# Side-chain replacements in a minibinder against a 2Fe-2S ferredoxin-type domain

A valine wedged between two glutamates marked this site on the target, a 2Fe-2S ferredoxin-type domain-containing protein from Alphaproteobacteria. All structures and binding outcomes here came from computational prediction, and none was measured experimentally.

Target sequence: MISVYFIRNGKERIKVDVEPGFTLMEAAKKADIPEIPADCGGCCACGTCHVHVKTLDKIEPADYNSLETELLEVEDDYDRMTSRLSCQIQLNDKHNGLEVELRDNELL

Starting binder, 86 residues: SRVERLARRMAREIGGQSRNMLRTYYKKVKKLVRKMESGEISEREAQAEMARFLERMGHAHFIIDFNRLSFDDFRELRDRLRRALQ

Computed backbone of the complex, before any changes:
């Protein structure tokens, strides 16, 4: 069992416990986190599962020149060190205690 | 206009499969417009960057249309995609 934390507005801290092998997006889905909509399917086809990693020692940045990076870079709040797509983070024991900040998504 | 037709095709083909993917394309076009406005990239560079993005996203059939877009056409496309998402 791995504990991960979704941070909302820098204040609310949402703990989610999942088995290793789940993606971070799947953990968010389990907790019904609306900032991470379920409809992208986790195939890296859109950037809606974007989060900002706070515990940087637990996760590497997205690979240079990857599709993940291209999808992240279209966002105004993109940060090379912290931005990740949660569907691309497959959780294992080293991620226990992982903290990510949720984005304020502005609907069009 | 041809930009209007391109926007409608994107809304139908891309937006019909995923509204979030259409939103991603809107954001990509918006970013390219900002880069051209600041002088960071030229019109030709914007076309090339979009072509690579289209290939990676599986929509290479749009490349010919994007290669004909001027800077003003990119601005118009941005606005039309935004309206299609509203």
């Amino acid at each position: 069992m791995i504990s991960v934390y979704f941070i909302r507005n820098g204040k609310e801290r949402i703990k989610v416990d999942v088995e290793p092998g789940f993606t971070l997006m799947e953990a968010a889905k389990k907790a019904d986190i609306p900032e991470i909509p379920a409809d992208c399917g986790g195939c890296c086809a859109c950037g809606t599962c974007h989060v900002h990693v706070k515990t940087l020692d637990k996760i590497e940045p997205a690979d240079y020149n990857s599709l993940e990076t291209e999808l992240l870079e279209v966002e105004d709040d993109y940060d090379r060190m912290t931005s990740r797509l949660s569907c691309q983070i497959q959780l294992n024991d080293k991620h226990n205690g992982l903290e990510v900040e949720l984005r304020d998504n502005e609907l069009l | 206009s041809r930009v209007e037709r391109l926007a409608r095709r994107m809304a139908r083909e891309i937006g019909g499969q995923s509204r979030n993917m259409l939103r991603t394309y809107y954001k990509k076009v918006k970013k390219l417009v900002r880069k051209m406005e600041s002088g960071e990239i030229s019109e030709r560079e914007a076309q090339a960057e979009m072509a690579r993005f289209l290939e990676r996203m599986g929509h290479a059939h749009f490349i010919i249309d994007f290669n004909r877009l001027s800077f003003d056409d990119f601005r118009e496309l941005r606005d039309r995609l935004r309206r299609a998402l509203q």

That valine, target V74, lay at the end of an acidic helix carrying L67, E70, L71 and E73, followed by loop residues E75 and D76. The site also included the A45–T48 loop and the tail ending at L108. The binder faced it mainly with helices 2 and 3. Each mutant was compared with its parent, the best design up to that point.

## 1. K30R

K30R increased predicted affinity relative to the starting design. In binder helix 2, K30 had only grazed target D76, and arginine similarly grazed V74 and D76. Neighbouring binder K31 gained packing against target E73. Arginine's longer reach and broad positive group may have suited this acidic edge, although its direct contacts were faint. The replacement was carried forward.

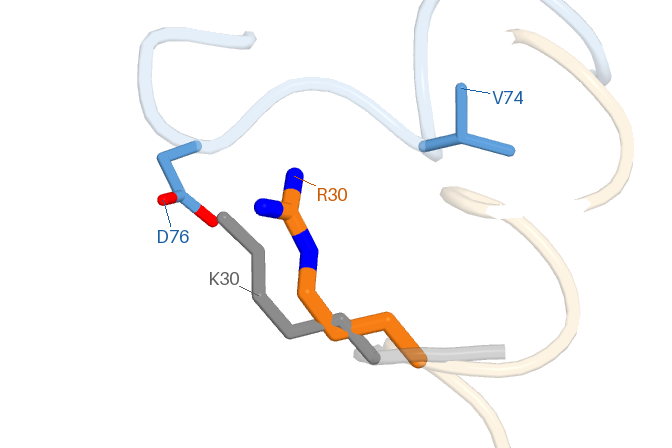
K30R beside target V74 and D76, with the old side chain in gray, the new one in orange and target residues in blue. In every panel, a dashed line is a polar contact in that particular model; the description keeps to bonds found in a majority of the models.

## 2. K27N

The K27N mutant was predicted to bind far less tightly than the parent. In helix 2, K27 had packed against target V74 and E75 and formed a salt bridge with E75. The shorter, neutral asparagine retained only V74. New salt bridges from binder R30 and K31 to target D76 did not compensate, suggesting that this position needed both length and charge.

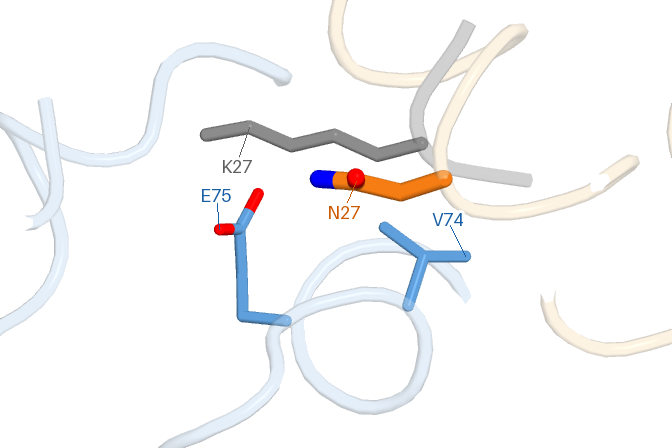
K27N with target V74 and E75.

## 3. Y26R

Y26R weakened modelled binding. The helix 2 tyrosine had rested against target L108, whereas arginine found no stable partner, and binder R23 also lost its contact with L108. An aromatic ring probably covered this leucine better than a flexible, charged chain could.

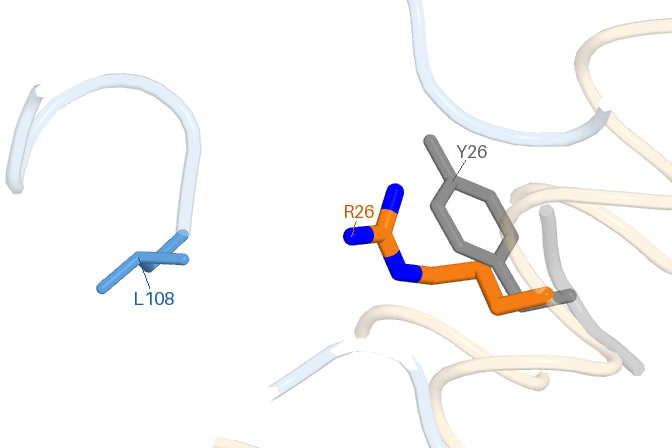
Y26R with target L108.

## 4. L85Y

For L85Y, predicted binding remained about the same, and the parent was retained. L85, in helix 5, had only brushed target L108, and tyrosine made no lasting contact. Binder R23 lost its packing on L108, while R30 gained a salt bridge with target D76. The position appeared peripheral.

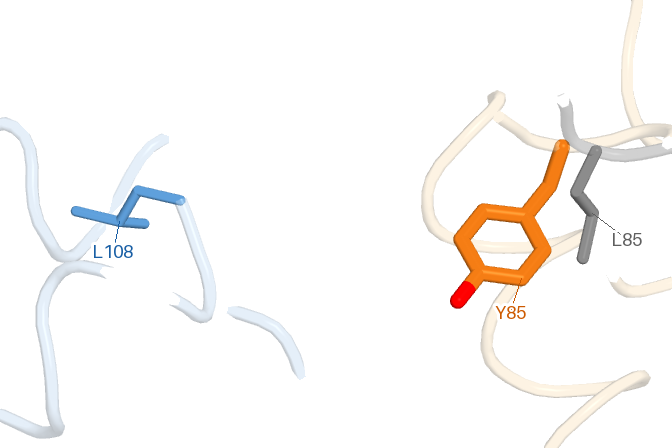
L85Y with target L108.

## 5. R30I

R30I gave an impaired binder in the prediction. Isoleucine lost arginine's light contacts with target V74 and D76. Binder K31 shifted onto V74, giving up its packing against target E73 and its hydrogen bond to that residue's backbone. A short hydrophobic side chain seemed poorly suited to the acidic surroundings.

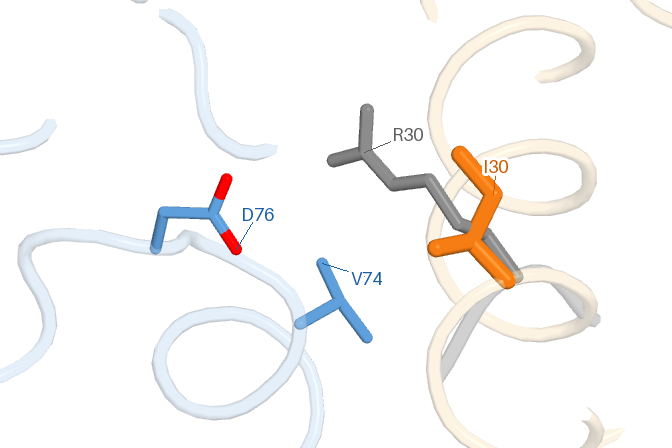
R30I with target V74 and D76.

## 6. F53D

With F53D, computed affinity fell sharply. F53, in helix 3, had packed against target E70 and L71, but the mutant could not be placed reliably on the target, so its contacts were unknown. Removing a nonpolar ring and putting a negative charge near E70 were both plausible causes.

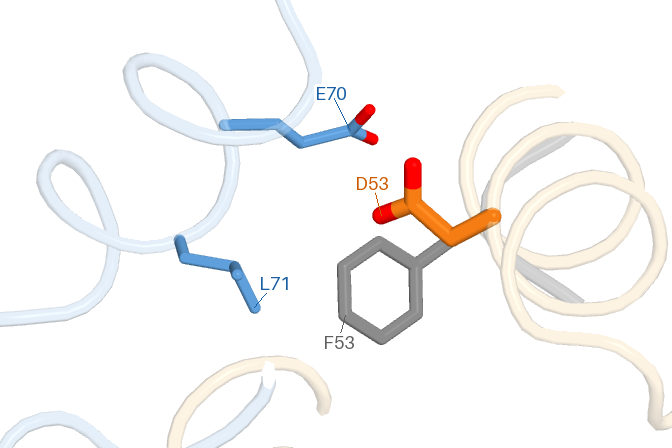
F53D laid onto the parent's pose, with target E70 and L71.

## 7. F53N

The F53N mutant was expected to bind much less tightly than the parent. Asparagine scarcely reached target E70 and lost L71, and binder K31 no longer packed against target E73. Since this neutral replacement also fared badly, charge repulsion alone was unlikely to explain the aspartate result. Both mutants pointed to a need for the ring's nonpolar bulk.

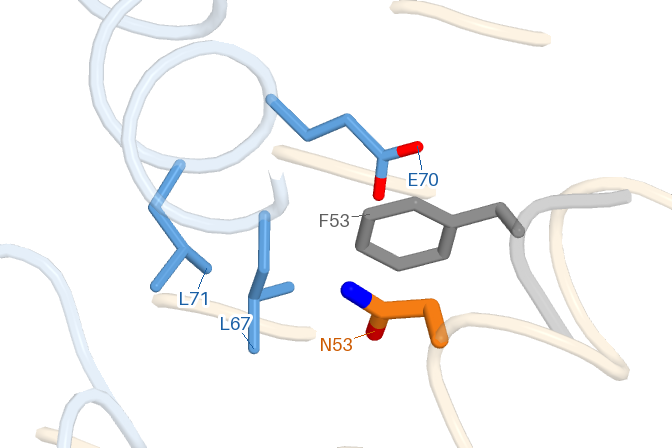
F53N with target L67, E70 and L71.

## 8. K28R

K28R greatly weakened predicted binding. Lysine and arginine both packed against target V74 from helix 2, and binder N20 even gained a hydrogen bond to target D39. The contacts did not explain the loss, but conserving the positive charge was evidently not enough.

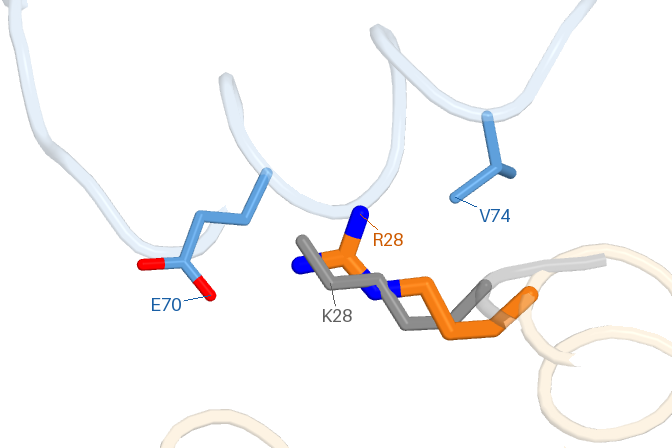
K28R with target E70 and V74.

## 9. R30Y

For R30Y, modelled binding deteriorated severely. Tyrosine kept neither of arginine's glancing contacts with target V74 and D76. Binder K31 also lost its packing on target E73, and binder R34 lost its salt bridge with D76. The bulky, uncharged ring may have disturbed how this stretch of helix 2 met the target.

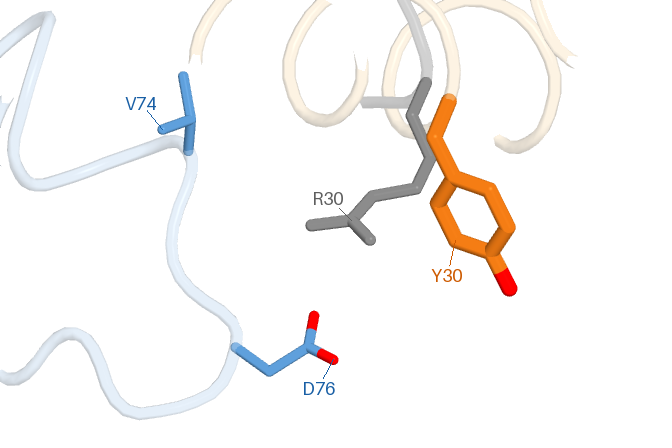
R30Y with target V74 and D76.

## 10. R30N

R30N yielded a poorer predicted binder. Asparagine held no contact with target V74 or D76, and the packing of binder K31 on target E73 again disappeared. Hydrophobic, aromatic and polar neutral replacements had now all trailed arginine, consistent with a preference for a long, positive side chain near D76.

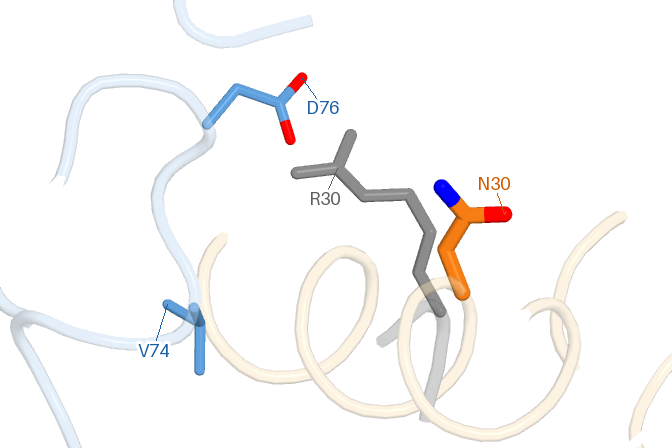
R30N with target V74 and D76.

## 11. R34K

R34K decreased computed affinity. Lysine preserved the salt bridge from helix 2 to target D76, although binder K31 lost its packing against target E73. Arginine can engage a carboxylate through two nitrogens at once, which might have made its bridge the steadier one.

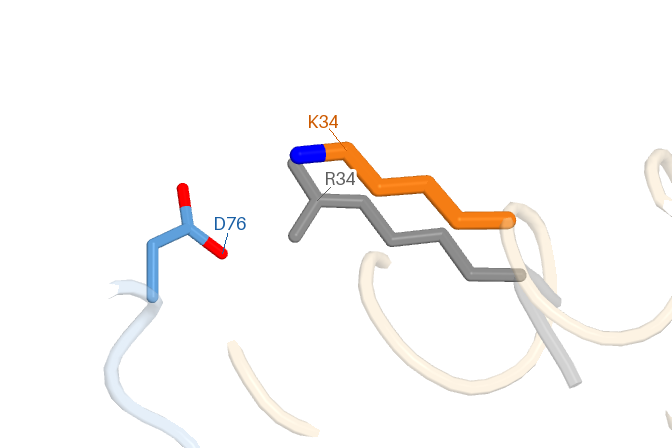
R34K with target D76.

## 12. K28E

The K28E mutant was predicted to bind far more weakly than the parent. K28 had packed against target V74, but no dependable binding arrangement emerged with glutamate. Repulsion from nearby acids such as target E70 was a likely contributor. The earlier arginine result suggested that lysine's shape mattered as well.

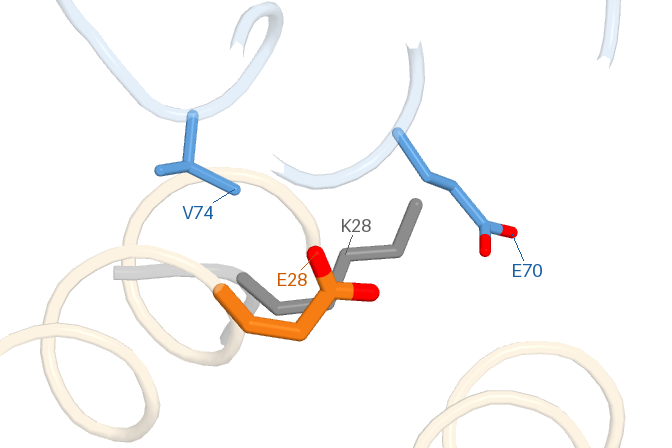
K28E with target E70 and V74.

## 13. N20G

N20G strengthened predicted binding. In helix 2, N20 had packed against target C46 and T48, which glycine only skimmed. Binder R23 and R30 gained salt bridges with target E75 and D76, respectively, although R23 also approached the like-charged target R103 and binder F53 lost its packing on target L71. Removing the side chain may have let the helix settle more comfortably beside the cysteine loop. This mutant, which retained K30R, became the parent.

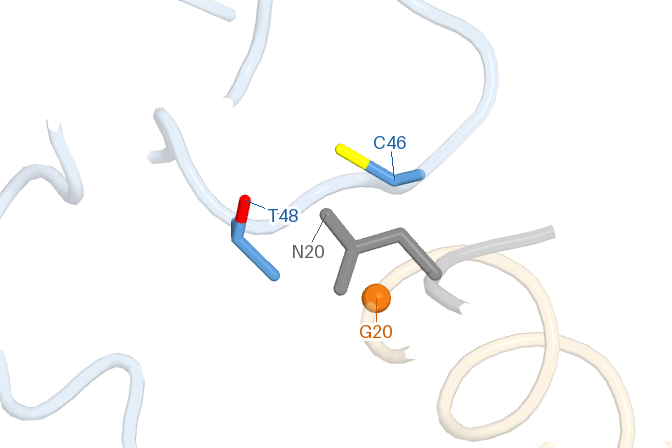
N20G with target C46 and T48.

## 14. K31F

For K31F, modelled binding improved. In helix 2, K31 had donated a hydrogen bond to the backbone of target E73, whereas phenylalanine packed against both E73 and V74. Binder K27 gained a hydrogen bond to the target L107 backbone and packing on L108, and binder K28 formed a salt bridge with target E70. Binder R23 lost its bridge to target E75 but also moved clear of R103.

Covering the valine and the nonpolar stem of E73 with a ring was apparently worth more than the lysine's charge and hydrogen bond. K31F was carried forward alongside N20G and K30R.

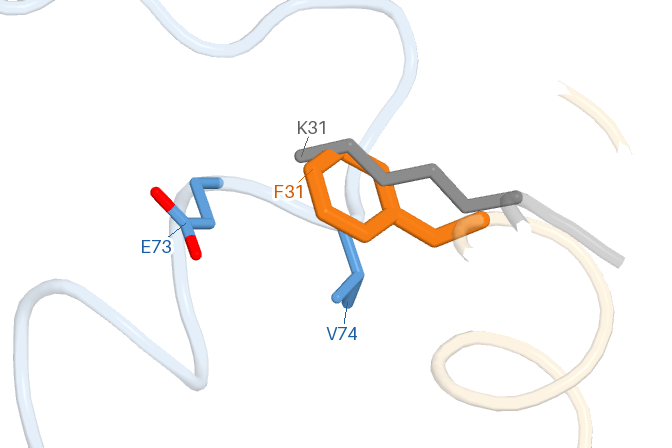
K31F with target E73 and V74.

## 15. K28Y

K28Y produced a weaker binder by prediction. Tyrosine kept the packing on target V74 and also packed against E70, but exchanged lysine's salt bridge to E70 for a hydrogen bond. A new bridge from binder R52 to E70 did not make up the difference. Taken with the arginine and glutamate mutants, this suggested that the position preferred a side chain both slender and positive.

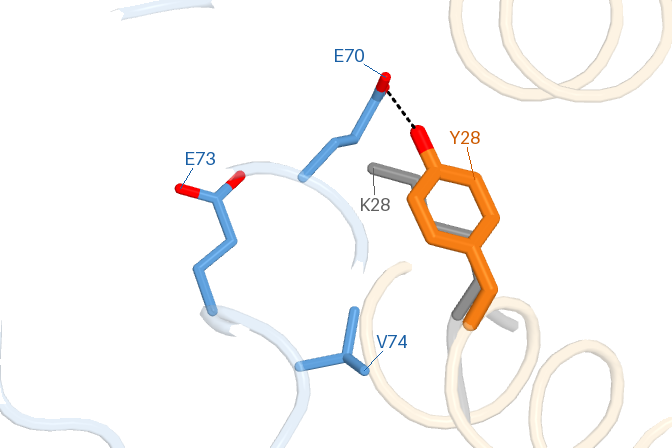
K28Y with target E70, E73 and V74.

## 16. R34E

R34E lowered predicted affinity relative to the parent. The charge reversal removed the salt bridge with target D76, and glutamate found no other lasting contact. Farther along the helix, binder R23 left target E106 and L108 for E75 and the like-charged R103. Binder T24 lost its hydrogen bond to the target C46 backbone, while the backbone of binder R19 gained one to target D39. The lost charge pairing was the simplest explanation, and arginine was retained.

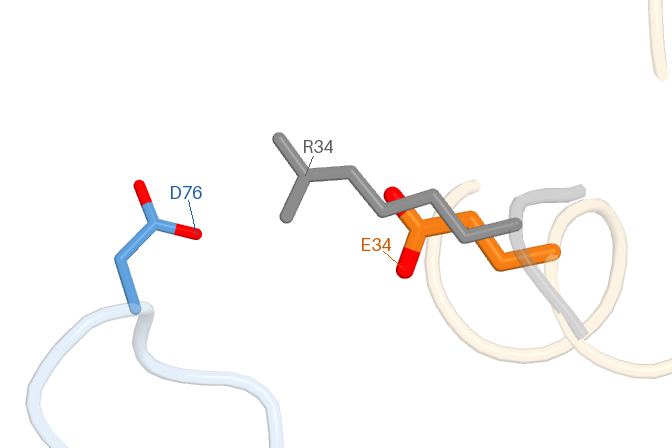
R34E with target D76.

## Final design and preferences of the target

The best design was that of mutant 14, combining N20G, K30R and K31F. It was predicted to bind far better than the starting design, with a confidently modelled interface.

Final sequence: SRVERLARRMAREIGGQSRGMLRTYYKKVRFLVRKMESGEISEREAQAEMARFLERMGHAHFIIDFNRLSFDDFRELRDRLRRALQ

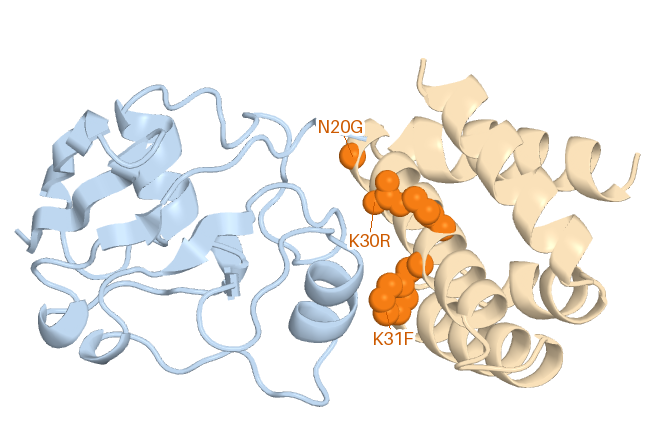
The final complex, with the target in pale blue, the binder in pale orange and side chains that differ from the start as orange spheres.

The predictions favored nonpolar cover for the target's exposed hydrophobic residues: binder F53 on L71 and E70, F31 on V74 and E73, and Y26 on L108. Around these rings they favored specific positive side chains, with binder K27 paired to target E75, K28 to E70, R34 to D76, and R30 near D76. Beside the cysteine loop, glycine was preferred to asparagine at binder position 20. Binder R23, T24, R56 and M57 also contacted the target but were never varied, while position 85 tolerated tyrosine.

The predictions disfavored acids at binder positions 28, 34 and 53, a small polar residue at 27 or 53, arginine at 26, and uncharged residues at 30. Lysine and arginine were not interchangeable, and extra packing did not rescue tyrosine at 28. On this acidic surface, the modelled preference was for positive charge of the appropriate shape, with aromatic rings over the leucines and valine.